The starting design was a 119-residue nanobody modelled against the large ribosomal subunit protein uL30m from Mytilinidiaceae, or possibly a single domain of it. All structures and effects on binding described here were computed, not measured. Residues are numbered sequentially along each chain, without an antibody numbering scheme.

Target sequence: MAYFRITLMRSAIGLPAQRKGVLAALGLRKRMATVYHPVTPDVAGQIMAVKELLDVAEVETALTKAEMKDQRRPERGYVVERRAGAGLE

Starting nanobody: QVQLQESGGGLVQAGGSLRLSCAASGITISDSVMAWYRQTPGKQRERIAIIIDEKLQFYVDSVKGRFTISRDDAKNTMYLQMNSLIPEDTAVYYCNLFRYGDDDNDEFWGRGTQVTVSS

The predicted pose of the binder on its target:
């Protein structure tokens, strides 16, 4: 199943309540936040309503907040890979 | 009155190409998300492509690289270019238009056009 990867590129400060409501429904609360949603007409319509504020890409797998944090970890001469059941925090 | 009318379907040999069109009347497509679905007898309708605008187009894996969705807002028409067709692409293809709204969403369907791919 494919997902939209959606990042809020501009601040919502000063926008009408309706537009802020669409961003809230997508789960986008602050600039540079990223969320994943299934590719569906409902989500696509929400994206279209605020698309000038967004960066949108198609990805095959939704990342959790923990996975996004681990993906951004700086390398120190080796790569630490997080797996299910590995017990890393 | 909103109407979506598909055209361009037919019989084609495997490896061949077809171009489907969906002409809309009674509604302007520029404000809407559009999609192509397909359905074989006895199965659920499958969304195969979705277009938000010229930069945002999405496909299921089974058609990626072979099918291209596009739209011409001036002609109020959406297209599906279908290349490298295989027998598994045989289905009725449906045009879908979806418009997000605060209270209610609007969703419209075409009547469908048959595509048959022979080996």
């Amino acid at each position: 199943m494919a997902y939209f990867r959606i990042t809020l590129m501009r601040s919502a400060i000063g926008l009408p309540a309706q537009r802020k409501g669409v961003l809230a429904a997508l789960g986008l609360r602050k600039r540079m936040a990223t969320v994943y949603h299934p590719v569906t007409p409902d989500v696509a319509g929400q994206i279209m309503a605020v698309k000038e504020l967004l960066d949108v890409a198609e990805v095959e797998t939704a990342l959790t907040k923990a996975e996004m944090k681990d993906q951004r970890r700086p390398e120190r001469g080796y790569v630490v890979e997080r797996r299910a059941g590995a017990g890393l925090e | 009155q909103v109407q979506l009318q598909e055209s361009g379907g037919g019989l084609v040999q495997a490896g061949g190409s077809l171009r489907l069109s969906c002409a809309a009347s009674g509604i302007t497509i520029s404000d809407s998300v559009m999609a192509w679905y397909r359905q074989t007898p006895g199965k659920q309708r499958e969304r195969i492509a979705i277009i938000i605008d010229e930069k945002l187009q999405f496909y299921v894996d089974s058609v990626k690289g072979r099918f291209t969705i596009s739209r011409d807002d001036a002609k109020n028409t959406m297209y599906l270019q279908m290349n490298s067709l295989i027998p598994e692409d045989t289905a009725v293809y449906y045009c879908n238009l979806f418009r997000y709204g605060d209270d209610d969403n609007d969703e419209f369907w075409g009547r469908g056009t048959q595509v048959t791919v022979s080996s």

The nanobody lay across a helix of the target and the neighbouring strands. Val33 of CDR1 rested on target Ala44 and Met48. In CDR2, Ile50 covered target Val39, Thr40 and Pro41, while Ile52 sat among target Phe4, Ala44, Ile47 and Met48. Asp53 formed a salt bridge with target Lys51, Leu56 met target Val56, and Phe58 lay against target Phe4 and Glu58.

In CDR3, Phe98 contacted target Pro41 and Asp42, Tyr100 contacted target Val22, Gly45 and Gln46, and Asp102 was hydrogen-bonded to target Gln18. From the framework, Arg47 touched target Pro41 and hydrogen-bonded to the backbone of target Val39. Lys64 paired with target Glu58 and Glu60, and the nanobody's Asp61 lay near the like charge of that same Glu60.

Each step mutated the baseline, meaning the best nanobody so far, and was compared with it.

## Step 1: positions 32 and 102

Alanine in place of Ser32, together with leucine in place of Asp102, gave a predicted gain. Position 32 in CDR1 only grazed target Met48 with either side chain. In CDR3, Leu102 gave up the aspartate's hydrogen bond to target Gln18 but still lay against that residue. A leucine can cover this helical surface without the cost of stripping water from a charge, which may explain the result, although neither mutation was tested alone. Both entered the baseline.

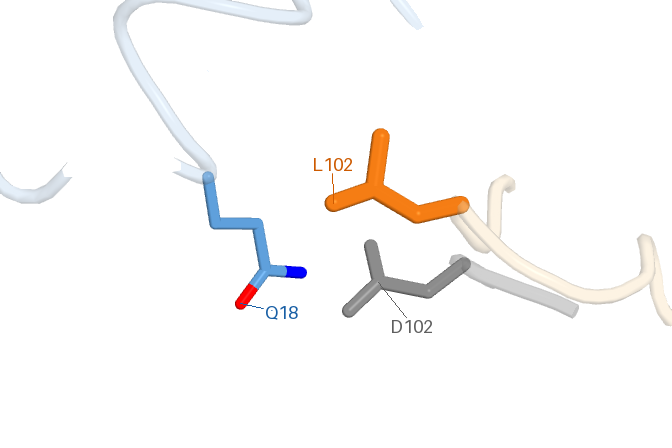
Leucine in place of Asp102 beside target Gln18, with the old side chain in gray, the new one in orange and the target in blue. The close-ups each come from a single predicted structure, whose polar contacts are dashed; the description keeps to bonds found in a majority of the models.

## Step 2: position 58

With asparagine in place of Phe58, the modelled interface improved. The CDR2 phenylalanine had rested on target Phe4 and Glu58. Asparagine left Phe4, met target Val39 and added a hydrogen bond to Glu58, while the nanobody's Val33 lost contact with target Met48. An amide can donate a hydrogen bond to a carboxylate and a phenyl ring cannot, so the polar residue probably suited this acidic strand position better. Asn58 was carried forward.

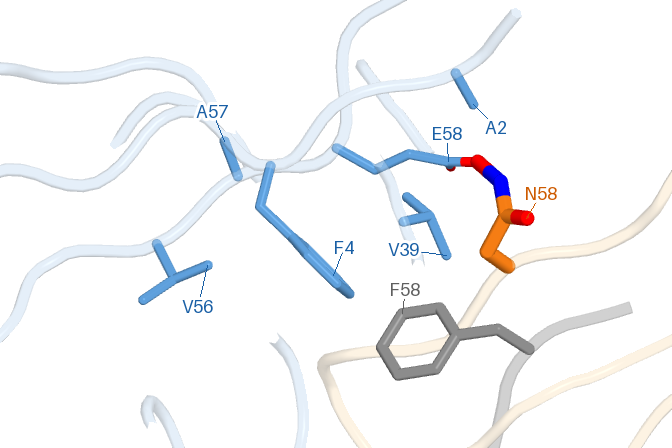
Asparagine in place of Phe58, with target Phe4, Val39 and Glu58 among the residues drawn.

## Step 3: position 56

Tyrosine in place of Leu56 produced a large predicted loss. In the baseline, this CDR2 leucine fitted against the hydrophobic strand residues Phe4 and Val56 of the target. The variant could not be placed reliably, so its contacts were unknown. A longer, rigid ring with a polar tip may have been unable to occupy the same space. Leu56 was retained.

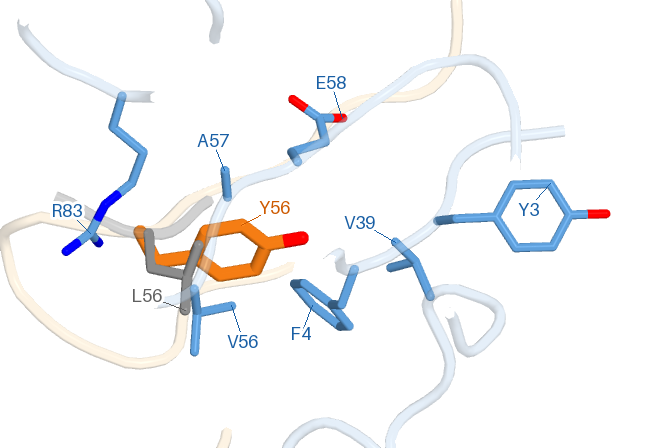
Tyrosine in place of Leu56, overlaid on the earlier design's pose near target Phe4, Val56 and Glu58.

## Step 4: positions 32 and 100

Proline in place of Ala32 and phenylalanine in place of Tyr100 made predicted binding much weaker. Ala32 had been at the margin of target Met48, whereas Tyr100 had lain across target Val22, Gly45 and Gln46. No dependable binding mode emerged for the variant. Proline may have distorted the CDR1 backbone, or the tyrosine hydroxyl may have mattered, and the paired mutations left these possibilities unresolved. Neither was kept.

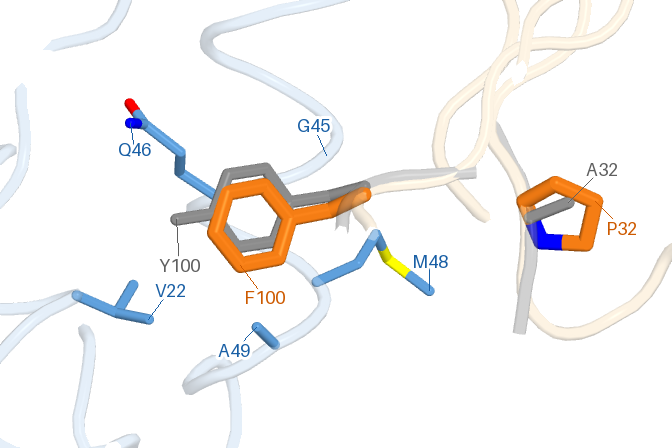
Phenylalanine in place of Tyr100 and proline in place of Ala32, with target Val22, Gly45, Gln46, Met48 and Ala49.

## Step 5: position 57

Asparagine in place of Gln57 left predicted affinity essentially unchanged. Both amides only brushed target Glu58. Shortening a peripheral CDR2 side chain while preserving its chemistry apparently altered little that the target could sense. The baseline kept Gln57.

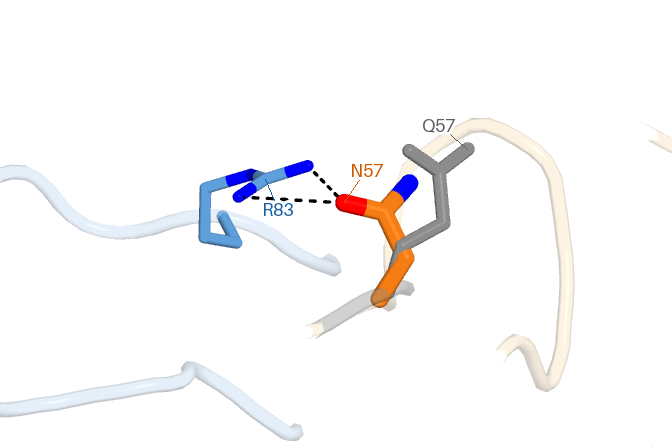
Asparagine in place of Gln57, shown with target Arg83.

## Step 6: position 105

With serine in place of Asn105, predicted affinity increased. The CDR3 asparagine had made only a glancing contact with target Asp42, and serine had no consistent contact with the target at all. The nanobody's Leu102, however, now reached target Gly21 and Val22 as well as Gln18. The benefit may therefore have been indirect, with the smaller residue allowing CDR3 to settle more closely on that helix. Ser105 joined the baseline.

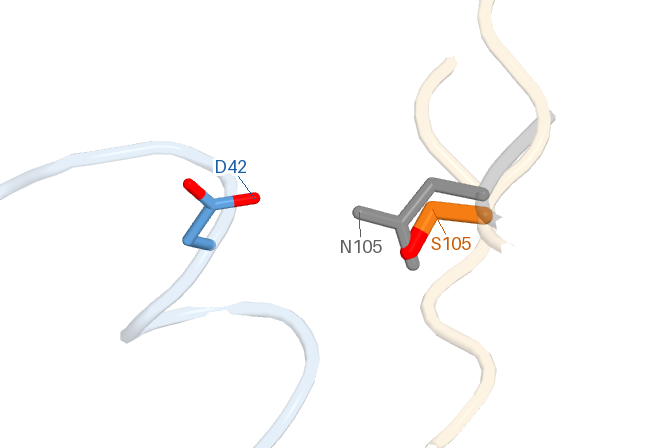
Serine in place of Asn105, shown with target Asp42.

## Step 7: position 58

Phenylalanine in place of Asn58, a return to the starting residue, made predicted binding weaker. The ring again lay on target Phe4 and Glu58, at the cost of the hydrogen bond to Glu58 and the contact with target Val39. The nanobody's Ile52 also lost its contact with Phe4.

Other contacts returned: Val33 with target Met48, Arg47 with target Pro41, and the salt bridge from Lys64 to target Glu58. These evidently did not compensate. The result agreed with step 2 in suggesting a preference for a hydrogen-bond donor here, and Asn58 stayed.

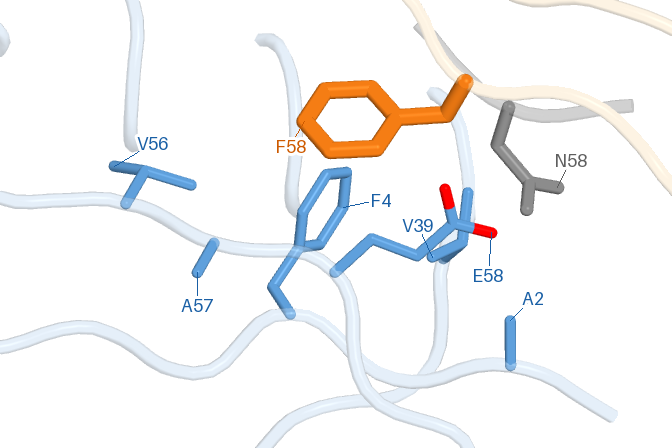
Phenylalanine in place of Asn58, near target Phe4, Val39 and Glu58.

## Step 8: position 53

Isoleucine in place of Asp53 led to a predicted loss. The CDR2 isoleucine still touched target Lys51 but could not reproduce the aspartate's salt bridge. Nonpolar contact with the lysine seemed a poor substitute for pairing with its charge, and the mutation was dropped.

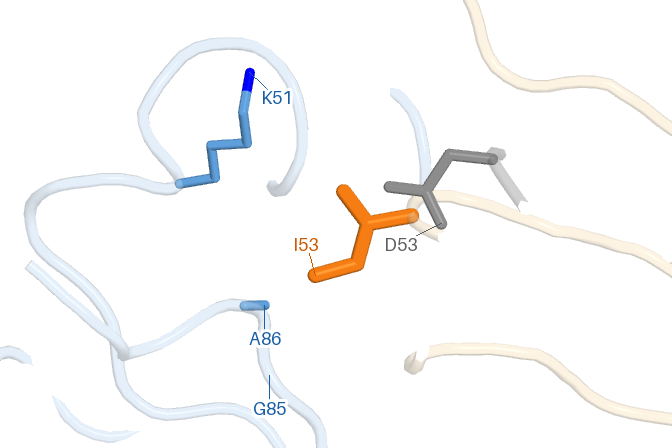
Isoleucine in place of Asp53, with target Lys51, Gly85 and Ala86.

## Step 9: positions 31 and 53

With tryptophan in place of Asp31 and glutamate in place of Asp53, the modelled interface deteriorated sharply. Trp31 in CDR1 remained, like the aspartate, on the fringe of target Met48, so its bulk added no real packing. Glu53 preserved the negative charge but lost the salt bridge to target Lys51 and found no stable partner. The ion pair may have depended on the shorter reach of aspartate, although the tryptophan could also have contributed to the loss. Both aspartates were retained.

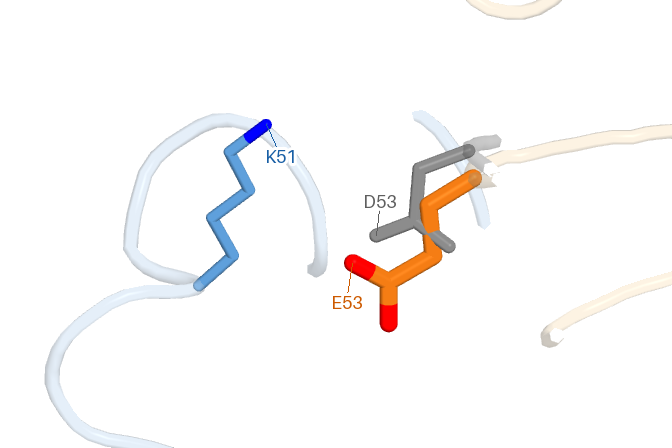
Glutamate in place of Asp53, shown with target Lys51.

## Step 10: position 30

Arginine in place of Ser30 had no appreciable effect on predicted binding. Either residue made only marginal contact with target Met48. This CDR1 position probably faced mostly solvent, where a long, charged side chain could be accommodated without benefit. Ser30 remained in the baseline.

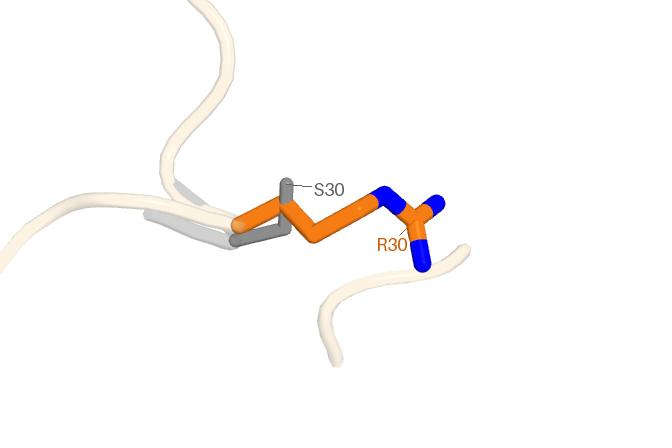
Arginine in place of Ser30, with no target residue near enough to be drawn.

## Step 11: position 33

A large predicted loss followed from threonine in place of Val33. The CDR1 valine had rested on target Ala44, and threonine touched both Ala44 and Met48, so the contacts alone did not account for the outcome. The two side chains are similar in shape, but threonine exchanges a methyl group for a hydroxyl. Burying that hydroxyl against a nonpolar helix face without a hydrogen-bond partner was a plausible cost. Val33 was kept.

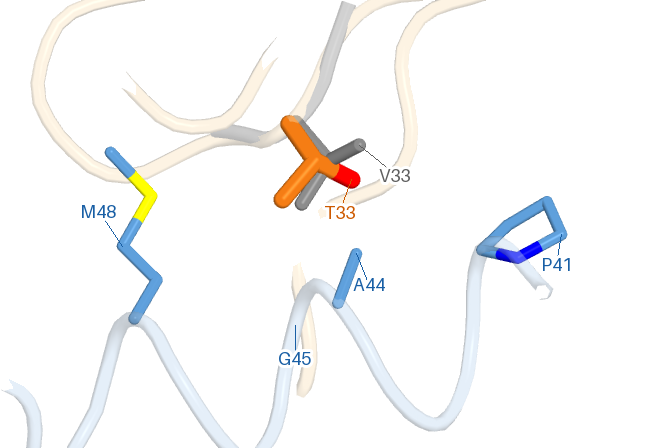
Threonine in place of Val33, facing target Pro41, Ala44, Gly45 and Met48.

## Step 12: positions 50 and 102

When the nanobody carried tyrosine in place of Ile50 and tyrosine in place of Leu102, predicted affinity decreased greatly. Ile50 had sat on target Pro41, and Leu102 on target Gln18, Gly21 and Val22. The variant's position on the target was too uncertain for new contacts to be assigned. Either ring might have crowded a site that had held a smaller aliphatic residue, but their effects could not be separated. The baseline was unchanged.

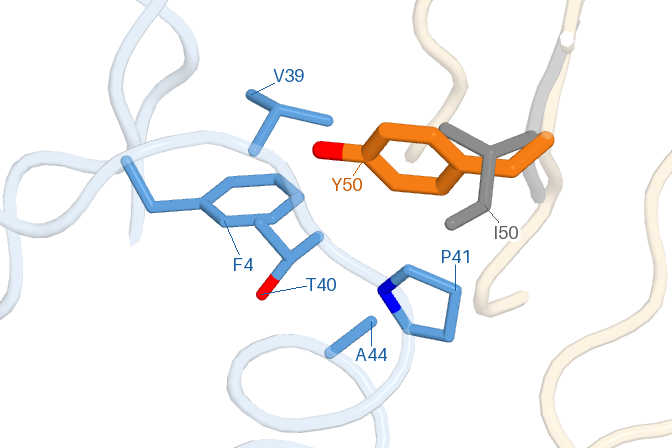
Tyrosine in place of Ile50, superimposed on the earlier design's pose near target Val39, Thr40, Pro41 and Ala44.

## Step 13: positions 30 and 98

Asparagine in place of Ser30, combined with leucine in place of Phe98, caused the modelled interface to deteriorate. Position 30 still only skimmed target Met48. In CDR3, phenylalanine had spanned target Pro41 and Asp42, whereas leucine reached only Pro41. Renewed contacts of Val33 with target Met48 and of Arg47 with target Pro41 did not offset the change. Since position 30 had tolerated arginine, reduced coverage at position 98 was the likelier cause, though it was not isolated. Both mutations were discarded.

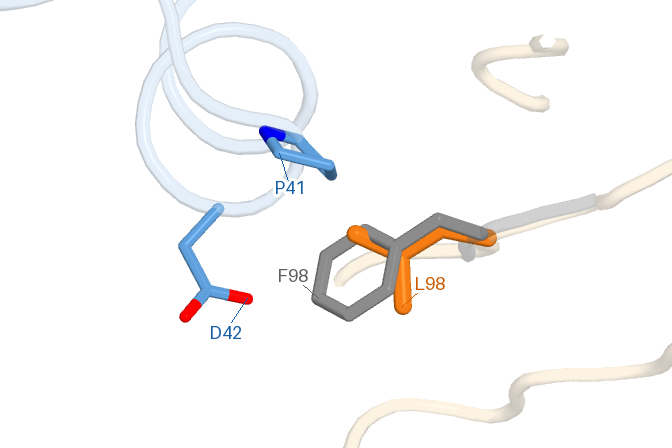
Leucine in place of Phe98, beside target Pro41 and Asp42.

## Step 14: positions 30 and 53

Predicted binding was far weaker with asparagine in place of Ser30 and glycine in place of Asp53. Ser30 had been peripheral to target Met48, while Asp53 had paired with target Lys51. The variant yielded no trustworthy arrangement on the target. Glycine removes the carboxylate and loosens the backbone, which would fit the earlier losses involving position 53, but a contribution from Asn30 could not be excluded. Neither mutation was carried forward.

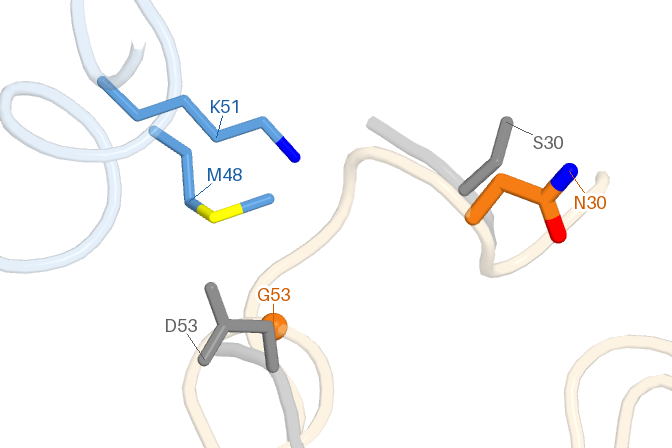
Glycine in place of Asp53 and asparagine in place of Ser30, with target Met48 and Lys51.

## Step 15: position 98

Tryptophan in place of Phe98 resulted in a large predicted loss. The indole contacted target Pro41 and Asp42, just as the phenyl ring had, but the nanobody's Leu102 lost its contact with target Gly21. The larger ring may have displaced CDR3, although so small a change in contacts did not fully explain the size of the loss. Together with step 13, this suggested that phenylalanine was about the size the site could use, and it was retained.

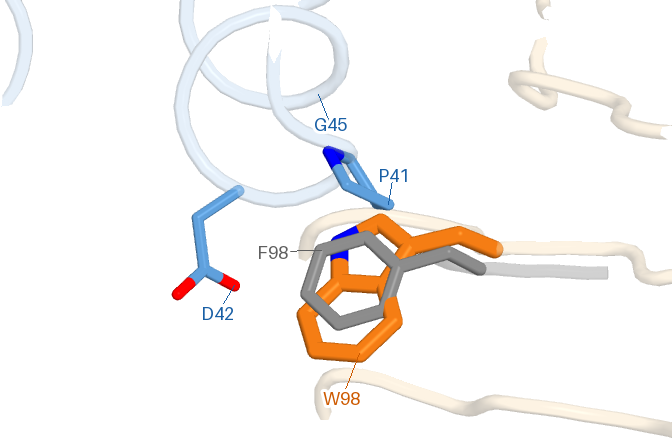
Tryptophan in place of Phe98, near target Pro41, Asp42 and Gly45.

## Step 16: positions 58 and 101

Serine in place of Asn58 and serine in place of Gly101 together made predicted binding stronger. Ser58 preserved the contacts with target Val39 and Glu58, including the hydrogen bond to Glu58, and the nanobody's Arg47 regained contact with target Pro41. Position 101 had no persistent target contact before or after. A more compact donor at position 58 may have allowed a closer fit, or Ser101 may have restrained CDR3, and the gain could not be assigned to either alone. Both entered the baseline.

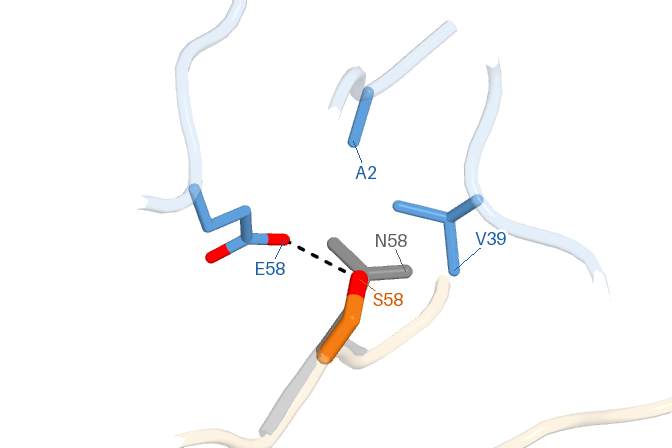
Serine in place of Asn58, with target Ala2, Val39 and Glu58.

## Step 17: positions 52 and 102

With threonine in place of Ile52 and histidine in place of Leu102, predicted affinity decreased steeply. Ile52 had occupied the hydrophobic patch formed by target Phe4, Ala44, Ile47 and Met48, and Leu102 had covered target Gln18, Gly21 and Val22. The variant could not be positioned with confidence. Both mutations made a packing residue more polar, and threonine also reduced its size, so either could have been responsible. Neither was adopted.

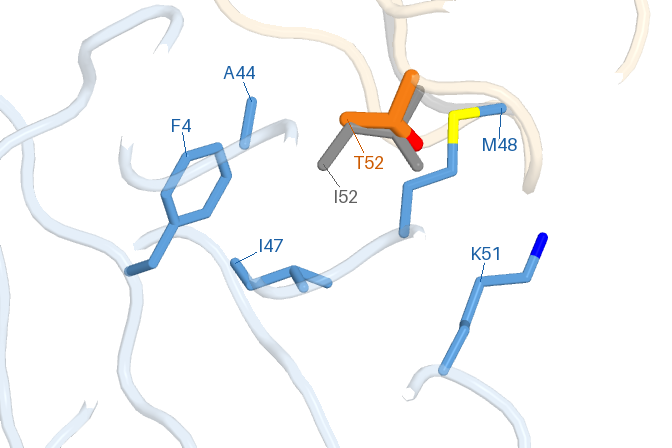
Threonine in place of Ile52, laid over the earlier design's pose among target Phe4, Ala44, Ile47, Met48 and Lys51.

## Final design

The best design was the baseline established in step 16. It differed from the start at Ala32, Ser58, Ser101, Leu102 and Ser105. Its predicted binding was much stronger than that of the starting nanobody, and its interface was modelled with confidence.

Final nanobody: QVQLQESGGGLVQAGGSLRLSCAASGITISDAVMAWYRQTPGKQRERIAIIIDEKLQSYVDSVKGRFTISRDDAKNTMYLQMNSLIPEDTAVYYCNLFRYSLDDSDEFWGRGTQVTVSS

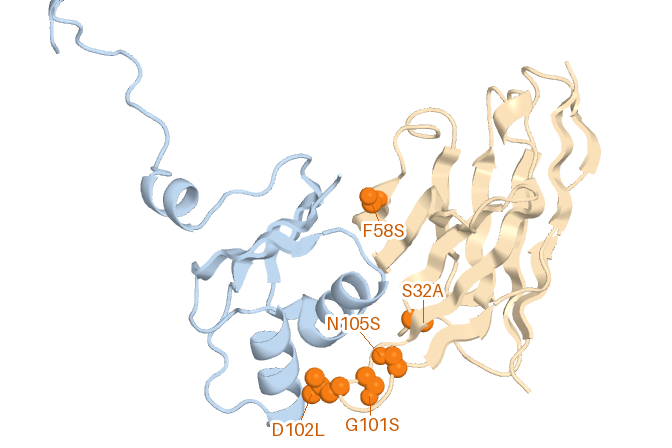
The final complex, with the target in pale blue, the nanobody in pale orange and the side chains that differ from the start as orange spheres.

## What the target favored

The predictions favored closely fitting aliphatic residues at the centre of the interface: Val33 on target Ala44, Ile50 on target Pro41, Ile52 in the patch around target Phe4, Ile47 and Met48, and Leu56 on target Phe4 and Val56. In CDR3, the best design had Phe98 over target Pro41 and Asp42, Tyr100 across target Val22, Gly45 and Gln46, and Leu102 against the helix bearing target Gln18. Serine at position 105 appeared to help that leucine make fuller contact.

Around this core, the predictions favored specific polar partners: aspartate at position 53 for target Lys51, and a small hydrogen-bond donor, serine or asparagine, at position 58 for target Glu58. The framework supplied Arg47 for the backbone of target Val39 and Lys64 for target Glu60, though neither nanobody residue was varied. Positions 30 and 57 tolerated the single mutations tried but offered no gain.

The clearest choices to avoid, each a predicted loss on its own, were threonine at 33, isoleucine at 53, tyrosine at 56, phenylalanine at 58 and tryptophan at 98. Other replacements at 31, 32, 50, 52, 53, 98, 100 and 102 fared poorly only as members of pairs, so the evidence against each was less direct. Overall, the models favored preserving the size and nonpolar character of the core residues and matching the target's charged side chains at its edge.